Researcher: The target is an antitoxin SocA-like Panacea domain-containing protein from unclassified Betaproteobacteria: MPSHFEFEPEKALAVAAYLADRTGETMYTILKMIYVVDRLHLERYGRPVTGDDFIAMEQGACPSKIYDSMKALRGEHKKNWLPESERFLKVDPETFDVDVFDMPSLDVLSESDIECLDAVISALKRKGRWHIRRLAHDSAWKATDRNKPMDLITIAESLNDGAMVAKHLQERFQ

The starting minibinder is: MKKKRKNRRRIRKLMKKLRKIAKKMLKAGKISKEQKNEIMKEVNKAFKGRGDRAIGKDIEDVFKFQVLKIERKAEKKKK

The predicted pose of the binder on its target:
């Protein structure tokens, strides 16, 4: 039976706060950045940062638990998967800006997590939101029906050295 | 407190075990000294800063992945 990486709620909170603090972006851009971060960490280290599941939404690949959490912070009746996130983050219900008014502990983020976060922040600053959105419309997204879960092995196959990454994941989940 | 210290000790022991494995691979000619150092550097980087939440299985997984990356590079050179 296939297995998945477990969602890491404390990392996901730290990642969302890290990105929001450094970019001032809306929840939608931050969500695409999180997909790109998890994909990059998978490519470089053979595992994700947050461990979220990804849905092939019209606007690109979207981390499902973090999206529900951001909607909850915006005032929607959704499960909030981010531990005590209301103490750190606010999502403006009109603009969707993610405001970080206090930083959670970043101790859960490894050097490799920060490496990937900083790389994606740099890509945003150098190439803009359009580039991030394009990265979130990758071949794994194209291979998935709209609003359906993206398969982790298919995501891995879309990466540099994707066959190697996919083989690694298949062996881990046996 | 006890859980954090016990986990750090467990991780330290695992890191020592992985260094021994990498040393054996070096002696067997499967990797160079530079490759051994890179494997251990990347493994350490993946878990440095995680407080006491690192899981030994995750560390082993990153080690295996770094070994696979070296093997993949060797395969590409044959082309």
């Amino acid at each position: 039976m296939p297995s998945h990486f477990e969602f890491e709620p404390e990392k996901a909170l730290a990642v969302a706060a890290y990105l929001a603090d450094r970019t001032g972006e809306t929840m939608y851009t931050i969500l695409k950045m999180i997909y790109v971060v998890d994909r990059l960490h998978l490519e470089r280290y053979g595992r994700p940062v947050t461990g979220d599941d990804f849905i092939a939404m019209e606007q690109g690949a979207c981390p499902s638990k973090i999206y529900d959490s951001m909607k909850a912070l915006r005032g929607e009746h959704k499960k909030n998967w981010l531990p005590e996130s209301e103490r750190f983050l606010k999502v403006d219900p009109e603009t969707f800006d993610v405001d970080v008014f206090d930083m959670p502990s970043l101790d859960v983020l490894s050097e490799s997590d920060i490496e990937c976060l900083d790389a994606v922040i740099s890509a945003l600053k150098r190439k803009g939101r359009w580039h991030i959105r394009r990265l979130a419309h990758d071949s794994a997204w194209k291979a998935t029906d709209r609003n359906k879960p993206m398969d982790l092995i298919t995501i891995a196959e879309s990466l540099n050295d994707g066959a190697m990454v996919a083989k690694h994941l298949q062996e881990r989940f046996q | 407190m006890k859980k954090k210290r016990k986990n750090r000790r467990r991780i330290r022991k695992l890191m020592k075990k992985l260094r021994k494995i990498a040393k054996k691979m070096l002696k067997a000619g499967k990797i160079s000294k530079e490759q051994k150092n890179e494997i251990m550097k990347e493994v350490n980087k993946a878990f440095k800063g995680r407080g006491d939440r690192a899981i030994g299985k995750d560390i082993e997984d990153v080690f295996k992945f770094q070994v696979l990356k070296i093997e993949r590079k060797a395969e590409k050179k044959k082309k």

Where does it sit?

Modeller: Its third helix lies across the target's Glu43 to Arg47 and Met164 to Arg172. Its second helix and the following loop meet the target around Ser110 and Glu111. All structures here are computed, and effects on binding are judged by how a model rates the interface, not by measurement.

Researcher: What does Lys23Glu + Asp58Ala do to the binder?

Modeller: It scores above the starting design and becomes the parent. Position 23 has no stable target contact either way. Ala58 gives up the aspartate's salt bridges to the target's Arg47 and Arg172 but still rests against Arg47, which now pairs with the binder's Asp61. One acid may be enough for both arginines, though neither mutation is tested alone.

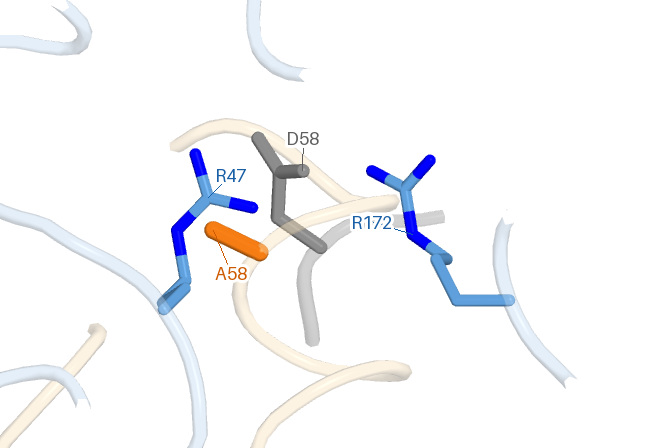
Asp58Ala beside the target's Arg47 and Arg172, with the old side chain gray, the new one orange and target residues blue. In every panel, a dashed line is a polar contact in that particular model; a bond that most other predictions lack is treated as absent in the text.

Researcher: And Arg50Tyr + Lys57Asp?

Modeller: Predicted affinity is lower, so the parent stays. Arg50, in the binder's loop, forms a salt bridge with the target's Glu8 and a hydrogen bond to its Val108 backbone. Tyrosine loses both and leans on the target's Lys11 and Arg47. Asp57 might seem to suit the target's nearby Arg172 better than lysine does, but it only grazes it.

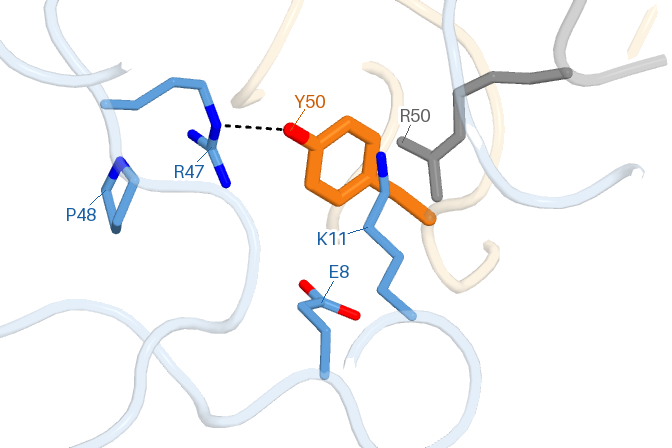
Arg50Tyr near the target's Glu8, Lys11 and Arg47, with the old binder laid onto the new pose.

Researcher: How does Phe65His + Arg72Gly fare?

Modeller: It scores far below the parent, with no reliable pose. In the parent, Phe65 nestles among the target's Glu43 to Gly46, Met164, Val165 and His168, while Arg72 lies against Met164. A smaller, more polar ring probably fills that site poorly, and glycine both removes a contact and may loosen the helix.

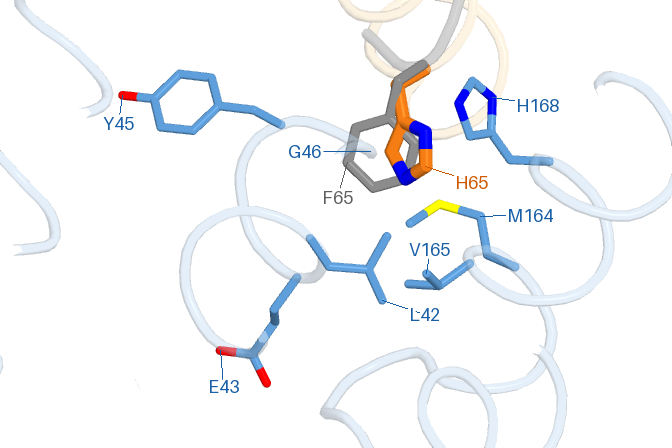
Phe65His among the target's Tyr45, Met164, Val165 and His168, with the mutant laid onto the parent's pose.

Researcher: What about Arg50Ala + Arg53Glu?

Modeller: Predicted affinity is much lower. Ala50 keeps only a contact with the target's Ser110. Glu53, on the third helix, loses the arginine's salt bridge to the target's Glu10 and its packing on Val108. Two links to an acidic patch go with nothing in their place, which plausibly explains the drop.

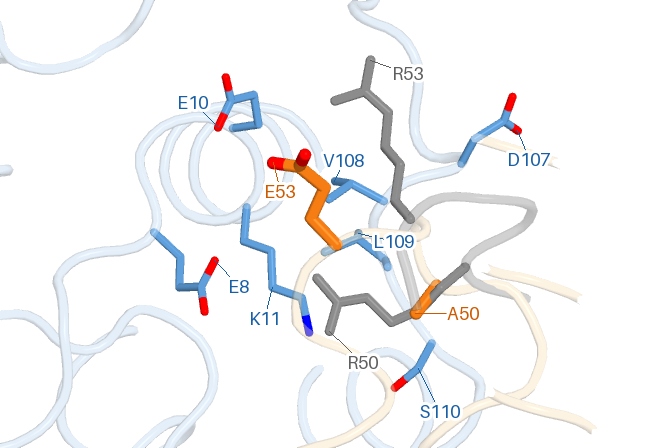
Arg50Ala + Arg53Glu near the target's Glu8, Glu10, Val108 and Ser110.

Researcher: Suppose the mutant is Arg50Met + Leu68Phe.

Modeller: That falls far below the parent, and the model cannot place it with confidence. Methionine cannot supply Arg50's salt bridge. Leu68 fits against the target's Met164, Lys167 and His168, where a rigid ring may be too bulky. Without a pose, both explanations are tentative.

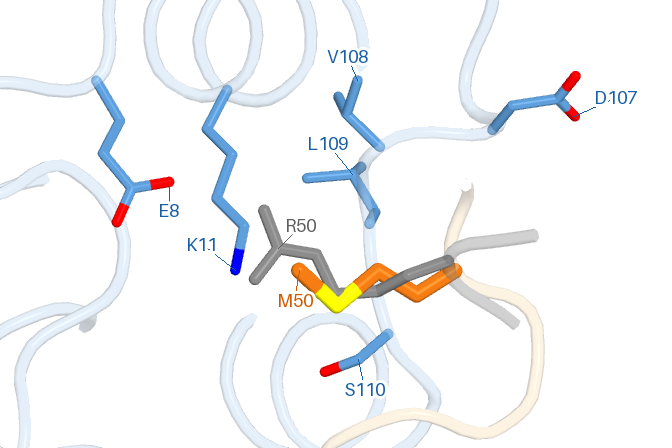
Arg50Met beside the target's Glu8, Lys11 and Asp107 to Ser110.

Researcher: Where does Lys57Tyr + Arg72Met land?

Modeller: Below the parent. Tyr57 only brushes the target's Arg172, which the lysine packs against, while Met72 keeps the contact with the target's Met164. The binder also loses the Arg50 salt bridge and a backbone hydrogen bond from Lys48, so the cost may lie partly away from the mutations.

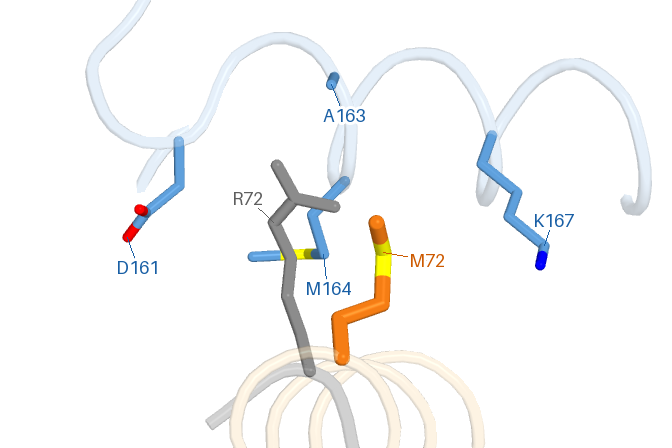
Arg72Met near the target's Asp161, Met164 and Lys167.

Researcher: What happens with Glu34Lys + Arg50Gly + Lys73Leu?

Modeller: Predicted affinity is higher, and this mutant is the new parent. Positions 34 and 73 stay clear of the target. Gly50 gives up the arginine's contacts but forms backbone-to-backbone hydrogen bonds with the target's Asp107 and Leu109. Meanwhile the binder's Lys57 leaves the like-charged Arg172 and pairs with the target's Glu6 and Glu8. Glycine may allow a loop shape that tyrosine, alanine and methionine do not, although the other mutations could contribute.

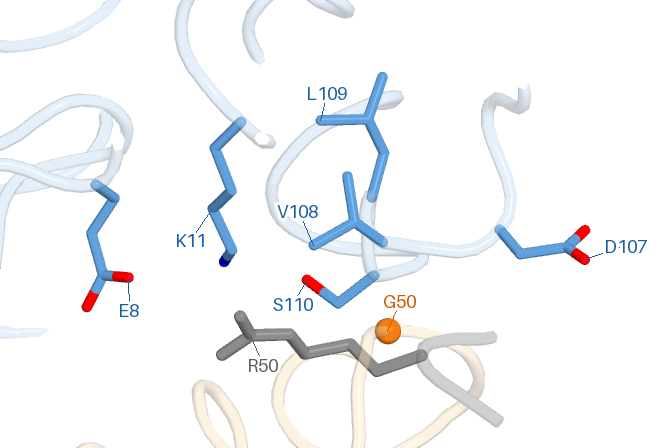
Arg50Gly beside the target's Glu8 and Asp107 to Ser110.

Researcher: On that parent, what does Met1Ser + Lys48Arg + Gly51Thr give?

Modeller: A lower predicted affinity. Position 1 is off the interface. The binder's Lys48 packs against the target's Glu111 and shares a backbone hydrogen bond with it, whereas Arg48 merely skims Ser110. Thr51 makes no lasting contact, and Gly50 loses its bond to the target's Asp107. The loop seems sensitive to shape even when its charge is preserved.

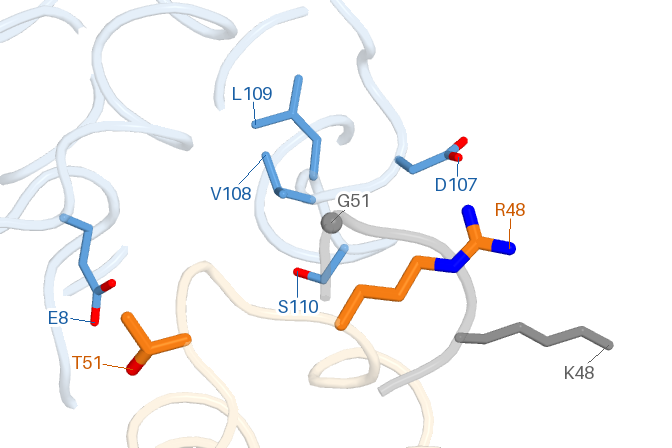
Lys48Arg + Gly51Thr near the target's Asp107 to Ser110, with the old binder laid onto the new pose.

Researcher: How about Lys57Arg + Leu68Val?

Modeller: This mutant scores below the parent. Arg57 loses the salt bridges to the target's Glu6 and Glu8 and sits against Arg172, another positive charge. The shorter Val68 still reaches the target's Met164, but not Lys167 or His168. Either loss could matter.

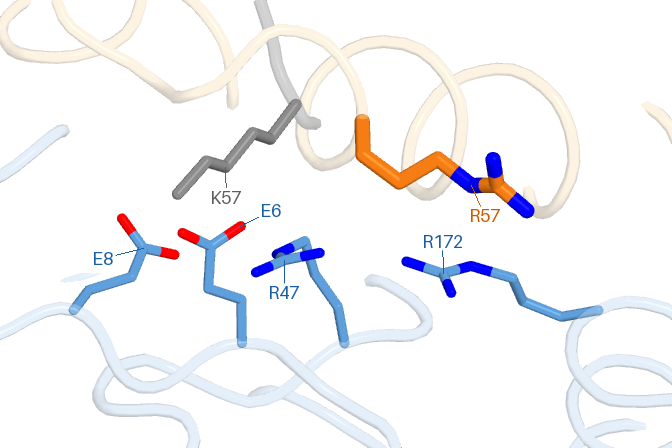
Lys57Arg among the target's Glu6, Glu8, Arg47 and Arg172.

Researcher: And Lys57Glu + Gln66Leu + Leu68Ile?

Modeller: Predicted affinity is far lower. Glu57 pairs with the target's Arg172, but at the cost of both bridges to the target's glutamates. Leu66, like the glutamine, hardly meets the target's Arg44. Ile68 keeps only the target's Met164, as valine does, suggesting that a side chain branched near the backbone lacks leucine's reach here.

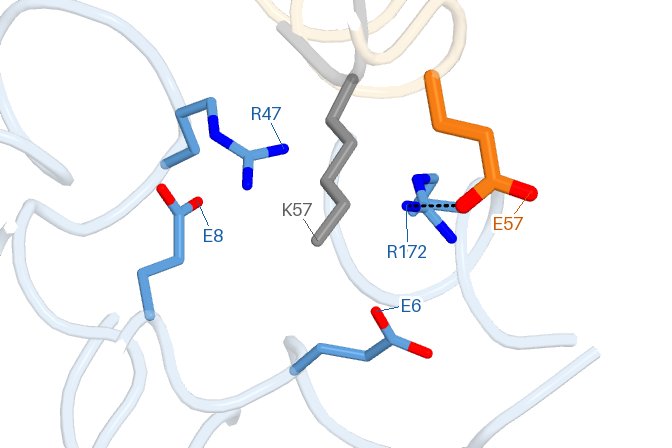
Lys57Glu with the target's Glu6, Glu8, Arg47 and Arg172.

Researcher: What comes of Lys57Leu + Ala58Phe?

Modeller: It scores below the parent. Leucine cannot form the lysine's salt bridges and has little contact with the target. Phe58 rests on the target's Arg47 just as alanine does, so its bulk brings no new partner to offset that loss.

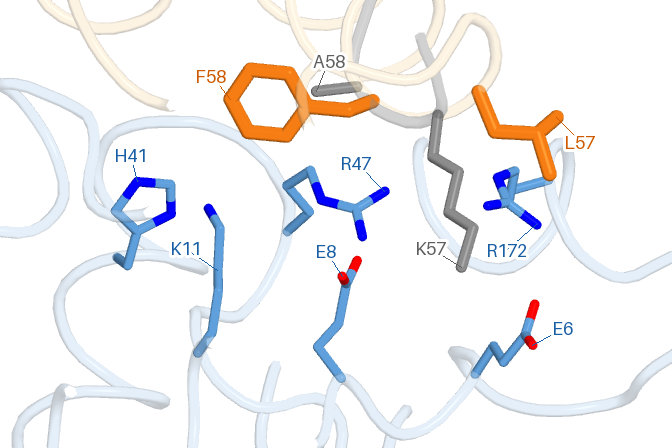
Lys57Leu + Ala58Phe near the target's Glu6, Glu8, Arg47 and Arg172.

Researcher: What is the prediction for Lys45Ala + Phe65Gln + Lys69Arg?

Modeller: Much lower affinity is expected, and no dependable pose emerges. In the parent, the binder's Lys45 lies along the target's Glu111 and Ser112 and pairs with Glu115, while Lys69 hydrogen-bonds to the target's Arg44 backbone. Both polar replacements of Phe65 coincide with a lost pose, which points to that ring as an anchor, though neither comes alone.

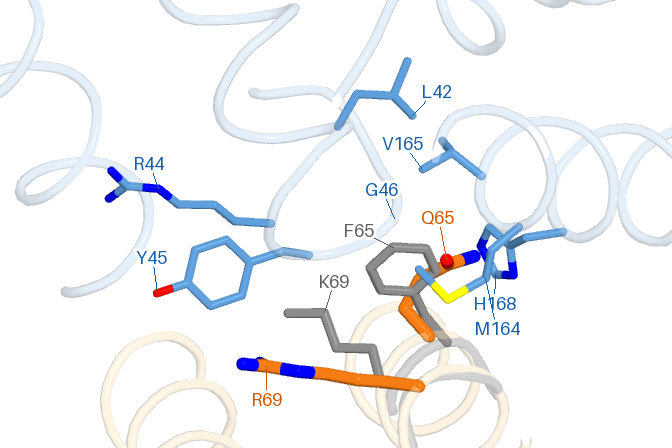
Phe65Gln + Lys69Arg near the target's Arg44, Tyr45, Met164 and His168, with the mutant laid onto the parent's pose.

Researcher: How does Lys57Glu + Asp61Asn compare?

Modeller: It lands far below the parent. Glu57 again trades the target's Glu6 and Glu8 for Arg172. Neutral Asn61 hydrogen-bonds to the target's His168 and Gly46 backbone but loses the salt bridges to Arg47 and Arg172. Those new bonds appear to be poor substitutes for the original charge pairs.

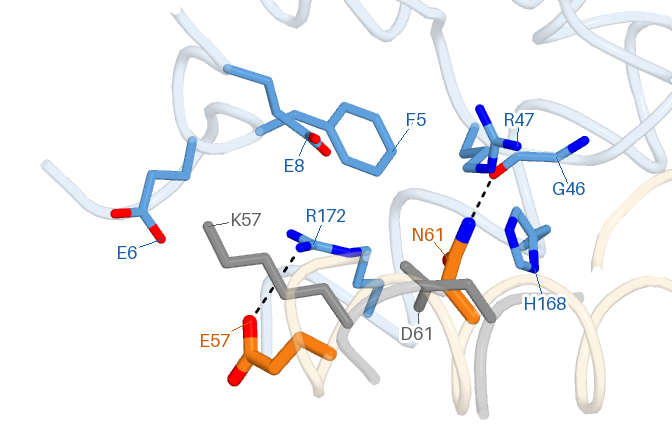
Lys57Glu + Asp61Asn near the target's Glu6, Glu8, Arg47, His168 and Arg172.

Researcher: What does Glu42Ala + Gln66Met do?

Modeller: It scores above the parent and replaces it. The binder's Glu42, on the second helix, has only glancing contact with the target, as does Ala42. Met66 settles against the target's Tyr45, which neither glutamine nor leucine does. A flexible nonpolar chain suits an aromatic ring, so this is a likely source of the gain, though removing the acid may also help.

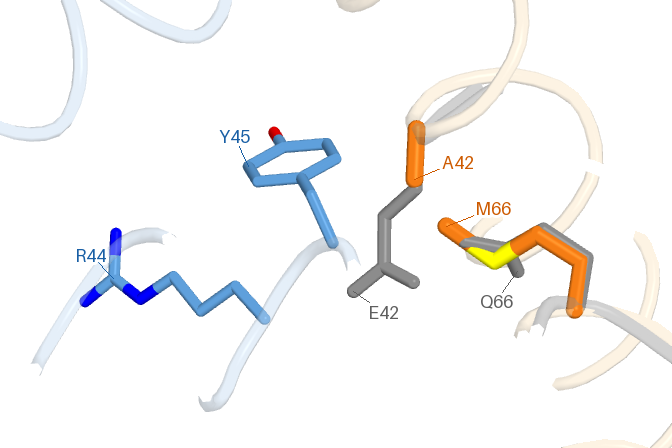
Glu42Ala + Gln66Met beside the target's Arg44 and Tyr45.

Researcher: And Lys45Arg + Gly49Ala + Lys69Leu?

Modeller: Predicted affinity is far lower, so the parent stands. The binder's Arg45 keeps the lysine's contacts and adds a hydrogen bond to the target's Tyr45, and Ala49 touches the target as lightly as glycine does. Leu69, however, loses the hydrogen bond to the target's Arg44 backbone, and the binder's Lys57 swings from Glu6 and Glu8 back to Arg172. The contacts do not show which mutation causes that shift.

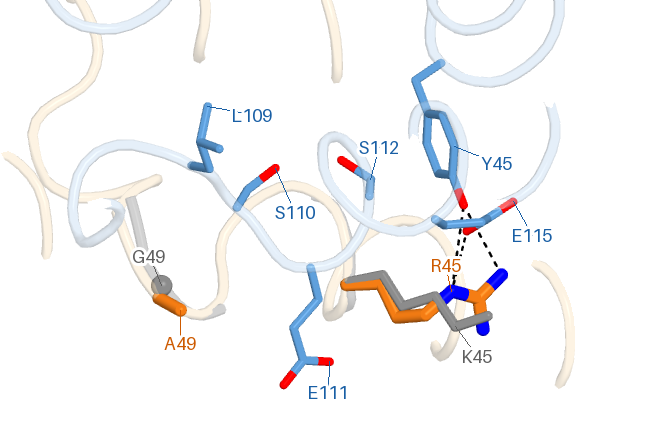
Lys45Arg + Gly49Ala near the target's Tyr45, Glu111, Ser112 and Glu115.

Researcher: Which design is best overall?

Modeller: The one carrying Lys23Glu + Glu34Lys + Glu42Ala + Arg50Gly + Asp58Ala + Gln66Met + Lys73Leu. It scores far above the start, with a confidently predicted interface: MKKKRKNRRRIRKLMKKLRKIAEKMLKAGKISKKQKNEIMKAVNKAFKGGGDRAIGKAIEDVFKFMVLKIERLAEKKKK

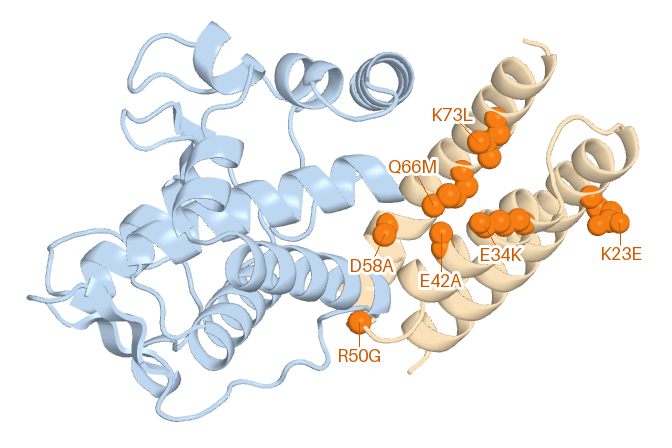
The final complex, with the target pale blue, the binder pale orange and side chains that differ from the start as orange spheres.

Researcher: So what does this target want from a binder?

Modeller: The predictions favor a nonpolar core on the binder's third helix: Phe65 between the target's Tyr45 and Met164 regions, Leu68 reaching Met164 and His168, and Met66 on Tyr45. Around it they favor matched charges: Lys57 for the target's Glu6 and Glu8, Asp61 for Arg47 and Arg172, Lys45 for Glu115, and Arg72 and Lys76 for Asp161. Lys69 adds a hydrogen bond to the target's Arg44 backbone, and alanine suffices at 58. The binder's loop does best pairing its backbone with the target's, through Lys48 and Gly50.

They disfavor polar residues at 65, aromatic or beta-branched ones at 68, neutralizing Asp61, replacing Lys57 even with arginine, and adding side chains at the loop glycines. Every mutant combines mutations, so each of these preferences remains an inference.